# Holliday junction resolvase and a 64-residue minibinder: what each mutation does

The target is Holliday junction resolvase.

Target sequence: MARQALVLTNRSKQKGTEFETRITNGLIEALGNEDIERRTLSGIHDRGDIAGVKLNGQRVVIECKNVATGKVLHLPQWVEEAQTEAKNDGALVGVVIHKRAGTTDPMKQWVSMTVADLVAILTGVPQ

Starting minibinder: QPPQQQQRQQRAASIRRALLRRRAERAARRAARQQQQMPPQQQEELDADDDILDKGDNELLARL

All the structures and binding effects below come out of a structure prediction model; none has been measured at the bench.

## 1. R22G + A48T

This variant is predicted to bind far worse, so the starting design remains the current lead. R22, in the binder's first helix, forms a salt bridge with the target's E37 and hydrogen-bonds to the backbone of E34 and I36. A48, in the second helix, only grazes the target's Q14. With both mutations in place, the model no longer settles on a reliable pose. A likely reason is that glycine has no side chain, so everything R22 does at this edge of the target goes at once. A48T may add to the loss, but the pair can't separate the two.

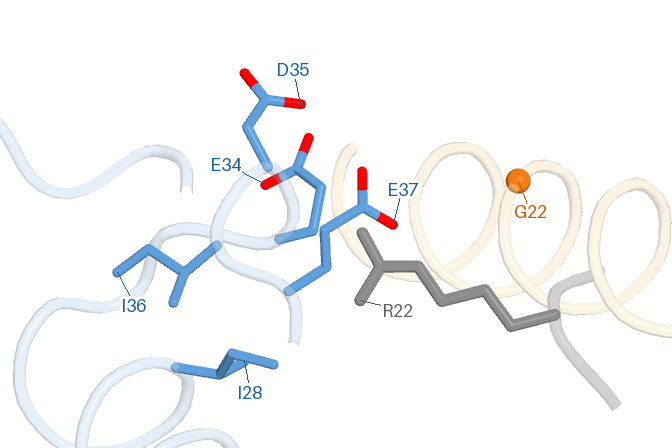
R22G, laid onto the earlier design's pose, with target residues I28, E34, D35, I36 and E37; the old side chain is gray, the new one orange and the target blue. Throughout, dashed lines are the polar contacts of just the one model drawn; only those that persist from model to model count as bonds in the text.

## 2. L60Y + R63Q

Predicted binding is reduced, and the current lead is kept. Both residues sit near the end of the binder's second helix. L60 lies against the target's N25 and E29, while R63 pairs its positive charge with E29. In the variant neither contact can be read with confidence, because the pose itself is uncertain. Glutamine is polar but uncharged, so it can't replace the salt bridge to E29, which probably contributes to the loss. Whether the larger, aromatic tyrosine also hurts is left open.

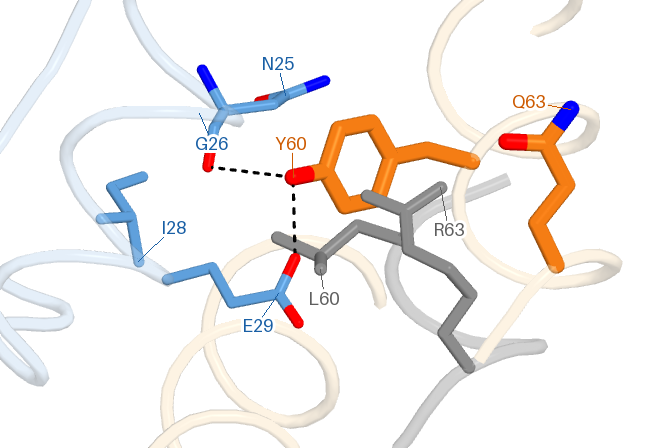
L60Y and R63Q near target residues N25, G26, I28 and E29.

## 3. L60I + R63M

The modelled interaction gets much weaker, and the lead doesn't change. These are the same two positions, again starting from leucine against N25 and E29 and arginine paired with E29. Isoleucine is as greasy as leucine and the same size, differing only in shape. Methionine is the more drastic swap: it has no charge to offer the target's E29, which may be much of the problem. Since the mutations arrive together, that remains an inference.

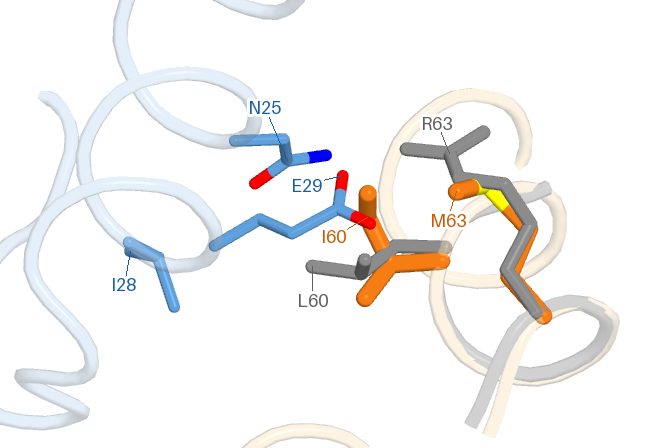
L60I and R63M, laid onto the earlier design's pose, with target residues N25, I28 and E29.

## 4. A18N + D57S

A large drop in affinity is expected here, so the lead stands. A18, in the first helix, rests against the target's E34. D57, in the second, hydrogen-bonds to the target's N25. The variant yields no dependable pose in which to find either contact. Asparagine is bulkier than alanine, and may not fit where a small side chain sits against E34. Serine could still hydrogen-bond in principle, but it is shorter than aspartate, and the pair doesn't show which change matters more.

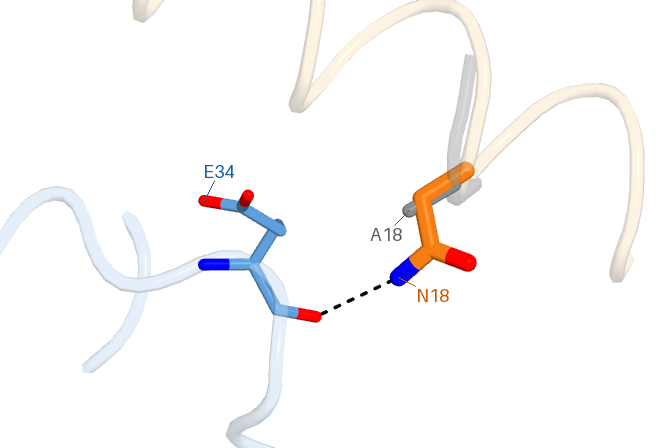
A18N beside target residue E34.

## 5. L19Q + D49H

This one is predicted to bind far worse and is not carried forward. Neither original residue does much at the interface: L19, in the first helix, just reaches the target's N25, and D49, in the second, makes only slight contact with K13 and T17. Contacts this light don't explain so large a fall. One possibility is that L19 matters more inside the binder, since swapping a greasy leucine for a polar glutamine can disturb packing between helices.

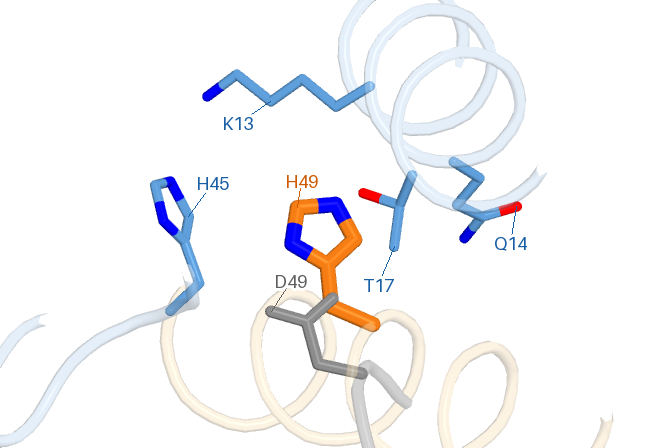
D49H near target residues K13, Q14, T17 and H45.

## 6. I52V + L53M

Predicted binding is strongly reduced, and the lead is unchanged. I52, in the second helix, packs against the target's Q14, T17 and E18. Its neighbour L53 has only marginal contact with T17, T21 and R38. Both replacements are still greasy, so this is a mild pair on paper, yet the model loses confidence in the pose. Valine is smaller than isoleucine and may fill the space by Q14, T17 and E18 less well, but the contacts don't settle the matter.

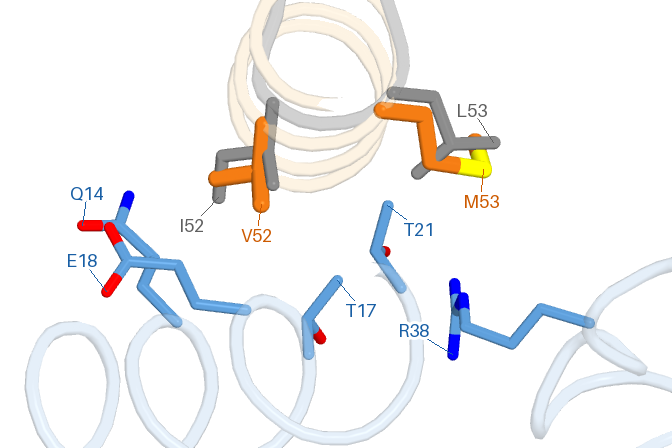
I52V and L53M with target residues Q14, T17, E18, T21 and R38.

## 7. D49H + L60S

Again the modelled interaction becomes far weaker, leaving the lead in place. D49H returns, this time alongside a change at L60, the leucine that covers the target's N25 and E29. No trustworthy pose comes back. Serine is small and polar, so it would give up most of leucine's greasy surface, a plausible cause of the loss. D49H has now been in two failing pairs, but never by itself.

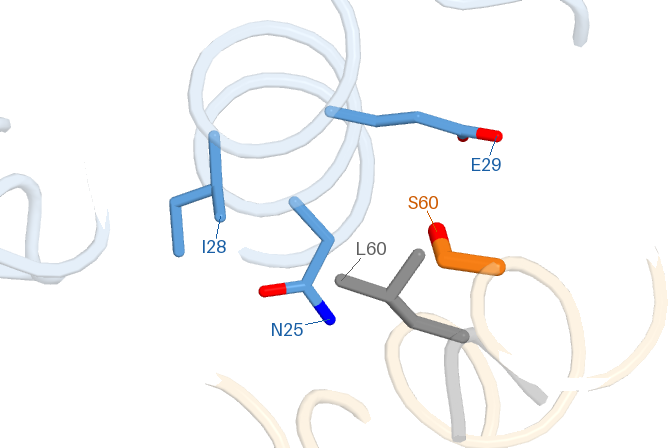
L60S, laid onto the earlier design's pose, with target residues N25, I28 and E29.

## 8. L60T + R63K

The variant is expected to lose a great deal of affinity, and the lead is retained. Here the second mutation is conservative: lysine keeps the positive charge that R63 directs at the target's E29. Even so, the pose becomes unreliable. Loss of charge can't be the reason this time. Threonine's smaller, more polar side chain in place of L60, against N25 and E29, is one candidate; a preference for arginine over lysine at 63 is another.

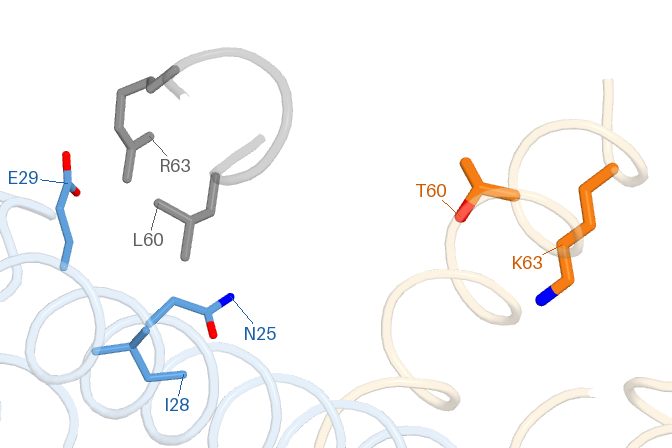
L60T and R63K, laid onto the earlier design's pose, with target residues N25, I28 and E29.

## 9. Q10E + Q37G

Predicted binding is essentially unchanged, so there is no reason to replace the lead. Q10 is early in the first helix and Q37 is in the loop between the helices. Neither has a lasting contact with the target, and their replacements don't gain one. Adding a negative charge at 10 and removing a side chain at 37 therefore makes little difference, as one would expect of positions away from the interface.

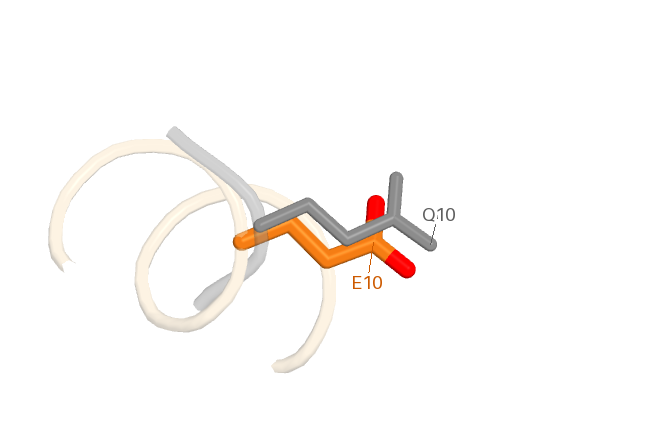
Q10E, with no target residue close enough to be drawn.

## 10. L19I + L53F

This pair is predicted to bind much worse, and the lead holds. L19 just reaches the target's N25, and L53 lightly touches T17, T21 and R38. The variant gives no pose worth trusting. Phenylalanine is bulkier than leucine and may be hard to accommodate beside those three residues. Isoleucine at 19 is a subtle change, but it can't be cleared of blame, and the original contacts are too slight to explain the size of the drop.

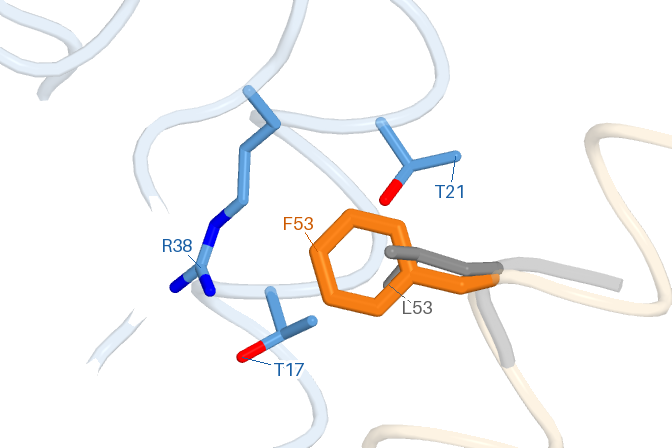
L53F near target residues T17, T21 and R38.

## 11. S14R + I52D

Predicted binding is greatly improved, and this variant becomes the current lead. In the first helix, S14 had only brushed the target's E34; R14 now forms a salt bridge with it and hydrogen-bonds to the backbone of G32. R11 gives up its own hydrogen bond to G32 in the process.

The second mutation is a mixed trade. D52 loses the packing on Q14 and T17, gains a salt bridge with the target's R38 and a hydrogen bond to T21, but sits near E18, which is also negative. Nearby, D49 picks up a salt bridge with R38 and a hydrogen bond to the backbone of L41, and L46 now packs on L41. Opposite charges meeting at E34 and R38 probably drive the gain, though the pair doesn't say how much each mutation gives.

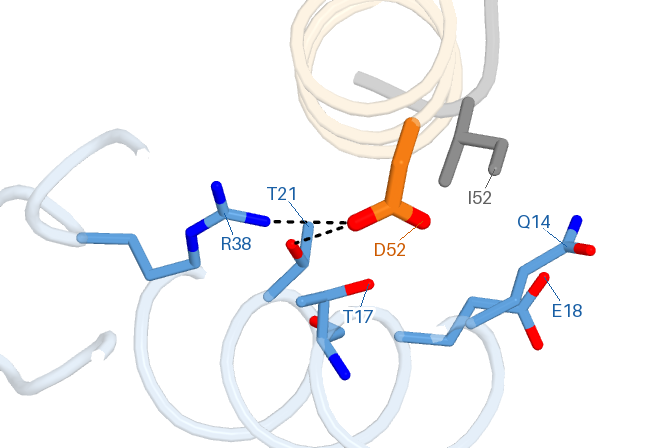
I52D with target residues Q14, T17, E18, T21 and R38.

## 12. D49Y + G56N

Affinity is expected to fall sharply, so the S14R + I52D design stays in the lead. In that design D49 forms a salt bridge with the target's R38 and also contacts L41, while G56 hydrogen-bonds to N25 through its own backbone. The variant's pose is too uncertain to show what survives. Tyrosine carries no negative charge to pair with R38, which likely costs something. G56N may matter as well, and the two effects can't be split.

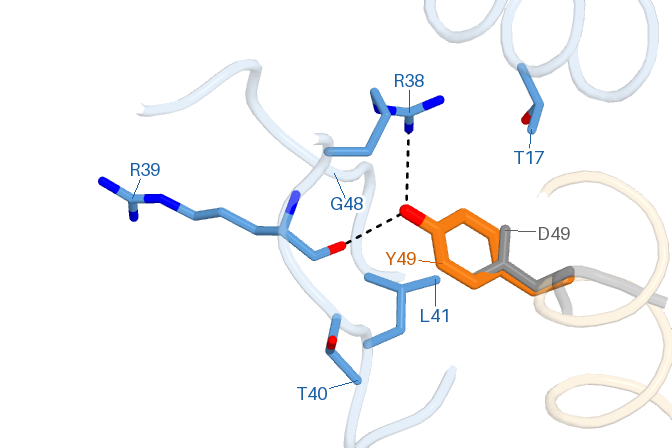
D49Y near target residues T17, R38, R39, T40, L41 and G48.

## 13. I15L + D52S

The modelled interaction weakens markedly, and the lead isn't replaced. I15, in the first helix, packs against the target's I28, G32 and E34. D52 holds its salt bridge with R38 and its hydrogen bond to T21, with E18 uncomfortably close. Serine would relieve the like charges at E18, but it has no charge for R38 either, and that may be the greater loss. I15L only reshapes a greasy side chain, though its share is unknown.

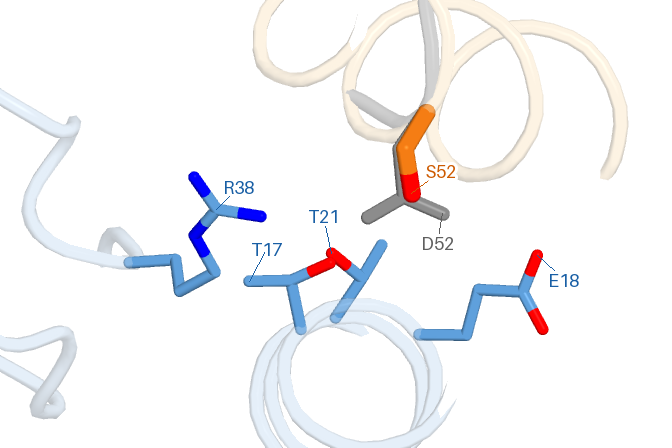
D52S, laid onto the earlier design's pose, with target residues T17, E18, T21 and R38.

## 14. L19I + R29S

This variant is predicted to bind far worse, and the lead is kept. L19 now lightly touches the target's I28, and R29, further along the first helix, has no lasting contact with the target at all. The interface therefore offers no explanation for the loss of a reliable pose. An effect on the binder's own fold is possible, but nothing in the contacts confirms it.

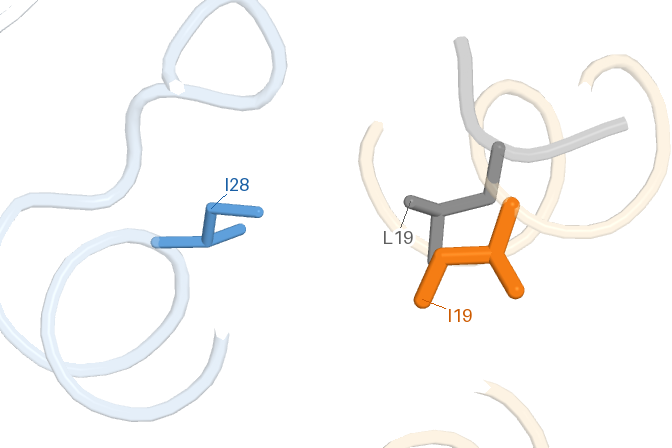
L19I beside target residue I28.

## 15. E45D + L60I

Predicted binding is much reduced, with no change of lead. E45, in the second helix, forms a salt bridge with the target's K13, and L60 packs on N25, I28 and E29. Both substitutions are conservative: aspartate keeps the negative charge, and isoleucine stays greasy. Aspartate is shorter, however, and may not reach K13 as well. L60I is in a losing pair for the second time, but again with company.

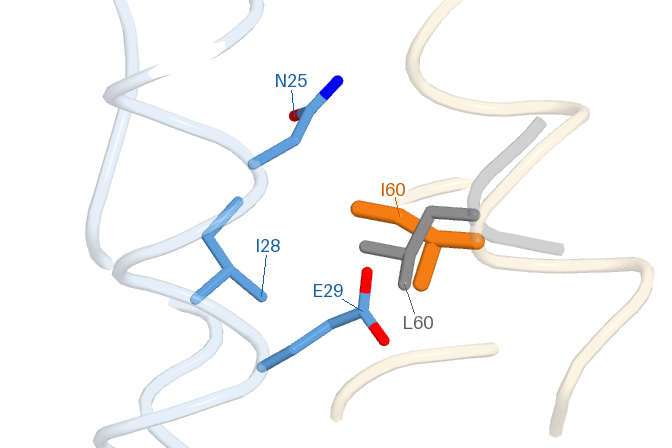
L60I near target residues N25, I28 and E29.

## 16. D52I + L53Q

The variant is predicted to bind better and takes over as the current lead. The first mutation restores the original isoleucine at 52, which packs once more on the target's Q14, T17 and E18. That gives up D52's salt bridge with R38 and its hydrogen bond to T21, but it also takes a negative charge away from E18.

Next door, L53 had packed on R38. Q53 instead hydrogen-bonds to both T21 and R38. D49 keeps its salt bridge with R38 and gains a hydrogen bond to T17, while its contacts with L41 go, as does L60's packing on I28. A fair inference is that a greasy residue at 52 beside a polar one at 53 suits this mixed surface better, though the two changes are not tested apart.

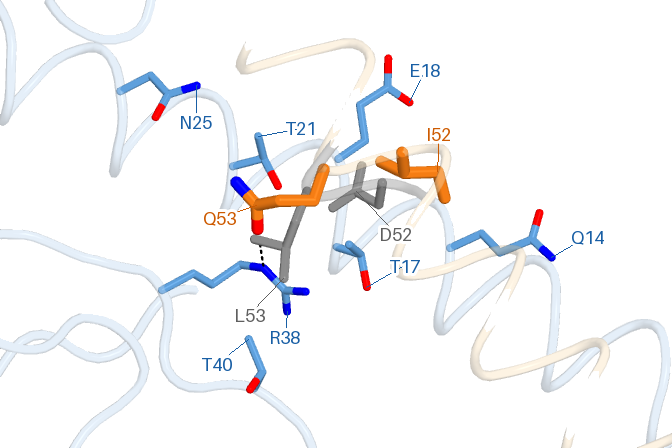
D52I and L53Q with target residues Q14, T17, E18, T21, N25, R38 and T40.

## 17. L46A + R63V

A large loss of affinity is expected, so the lead is untouched. L46, in the second helix, has no lasting contact with the target in this design. R63 still forms its salt bridge with E29. Valine is uncharged and can't maintain that pairing, a plausible reason for the unreliable pose. L46A trims a greasy side chain that may matter within the binder, so it could share the blame.

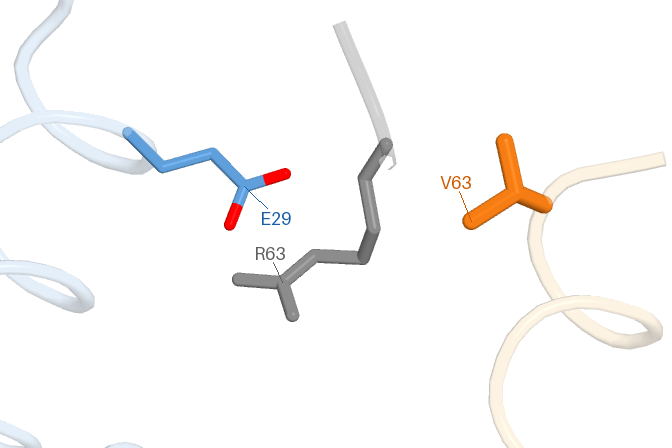
R63V, laid onto the earlier design's pose, with target residue E29.

## The final design

The best design overall is the one from variant 16. It differs from the start by S14R and L53Q, and its predicted binding is far better than the starting design's.

Final minibinder: QPPQQQQRQQRAARIRRALLRRRAERAARRAARQQQQMPPQQQEELDADDDIQDKGDNELLARL

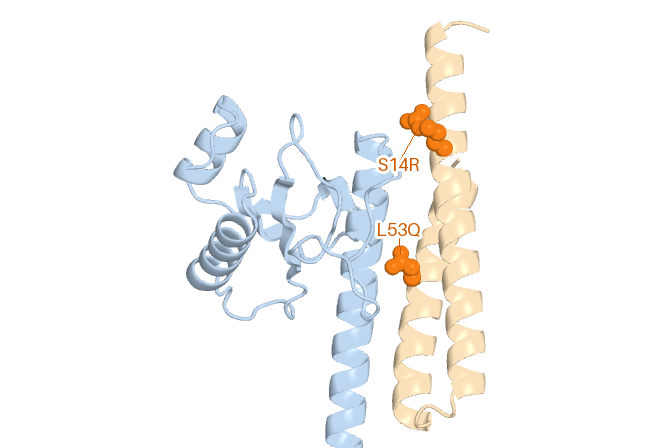
The whole final complex, with the target in pale blue, the binder in pale orange and the side chains that differ from the start as orange spheres.

## What this target wants from a binder

On the first helix, the predictions favor positive charge facing the target's acidic stretch: R14 on E34 and R22 on E37, with R22 also holding the backbone of E34 and I36. Between them, small A18 and greasy I15 fit against the same region, and the variants that alter them lose.

On the second helix, the favored pattern is mixed. Position 52 does best as isoleucine over Q14, T17 and E18. Aspartate there appears in one improved design, but it sits close to E18, and the later return to isoleucine comes with a further gain. Position 53 favors glutamine, which can hydrogen-bond to T21 and R38; the variants with methionine or phenylalanine lose. Negative charge is favored at 45, near K13, and at 49, near R38. Toward the helix end, G56 and D57 hold N25, L60 covers N25 and E29, and R63 pairs with E29.

The predictions advise against removing the charge at R22 or R63, and against replacing L60: tyrosine, isoleucine, serine and threonine all appear in losing variants. L19 also looks best left alone, although its contacts don't show why. Most of these mutations were tried in pairs that failed together, so the warnings about single positions are likely rather than proven, even within the model. Q10 and Q37, away from the interface, look free to vary.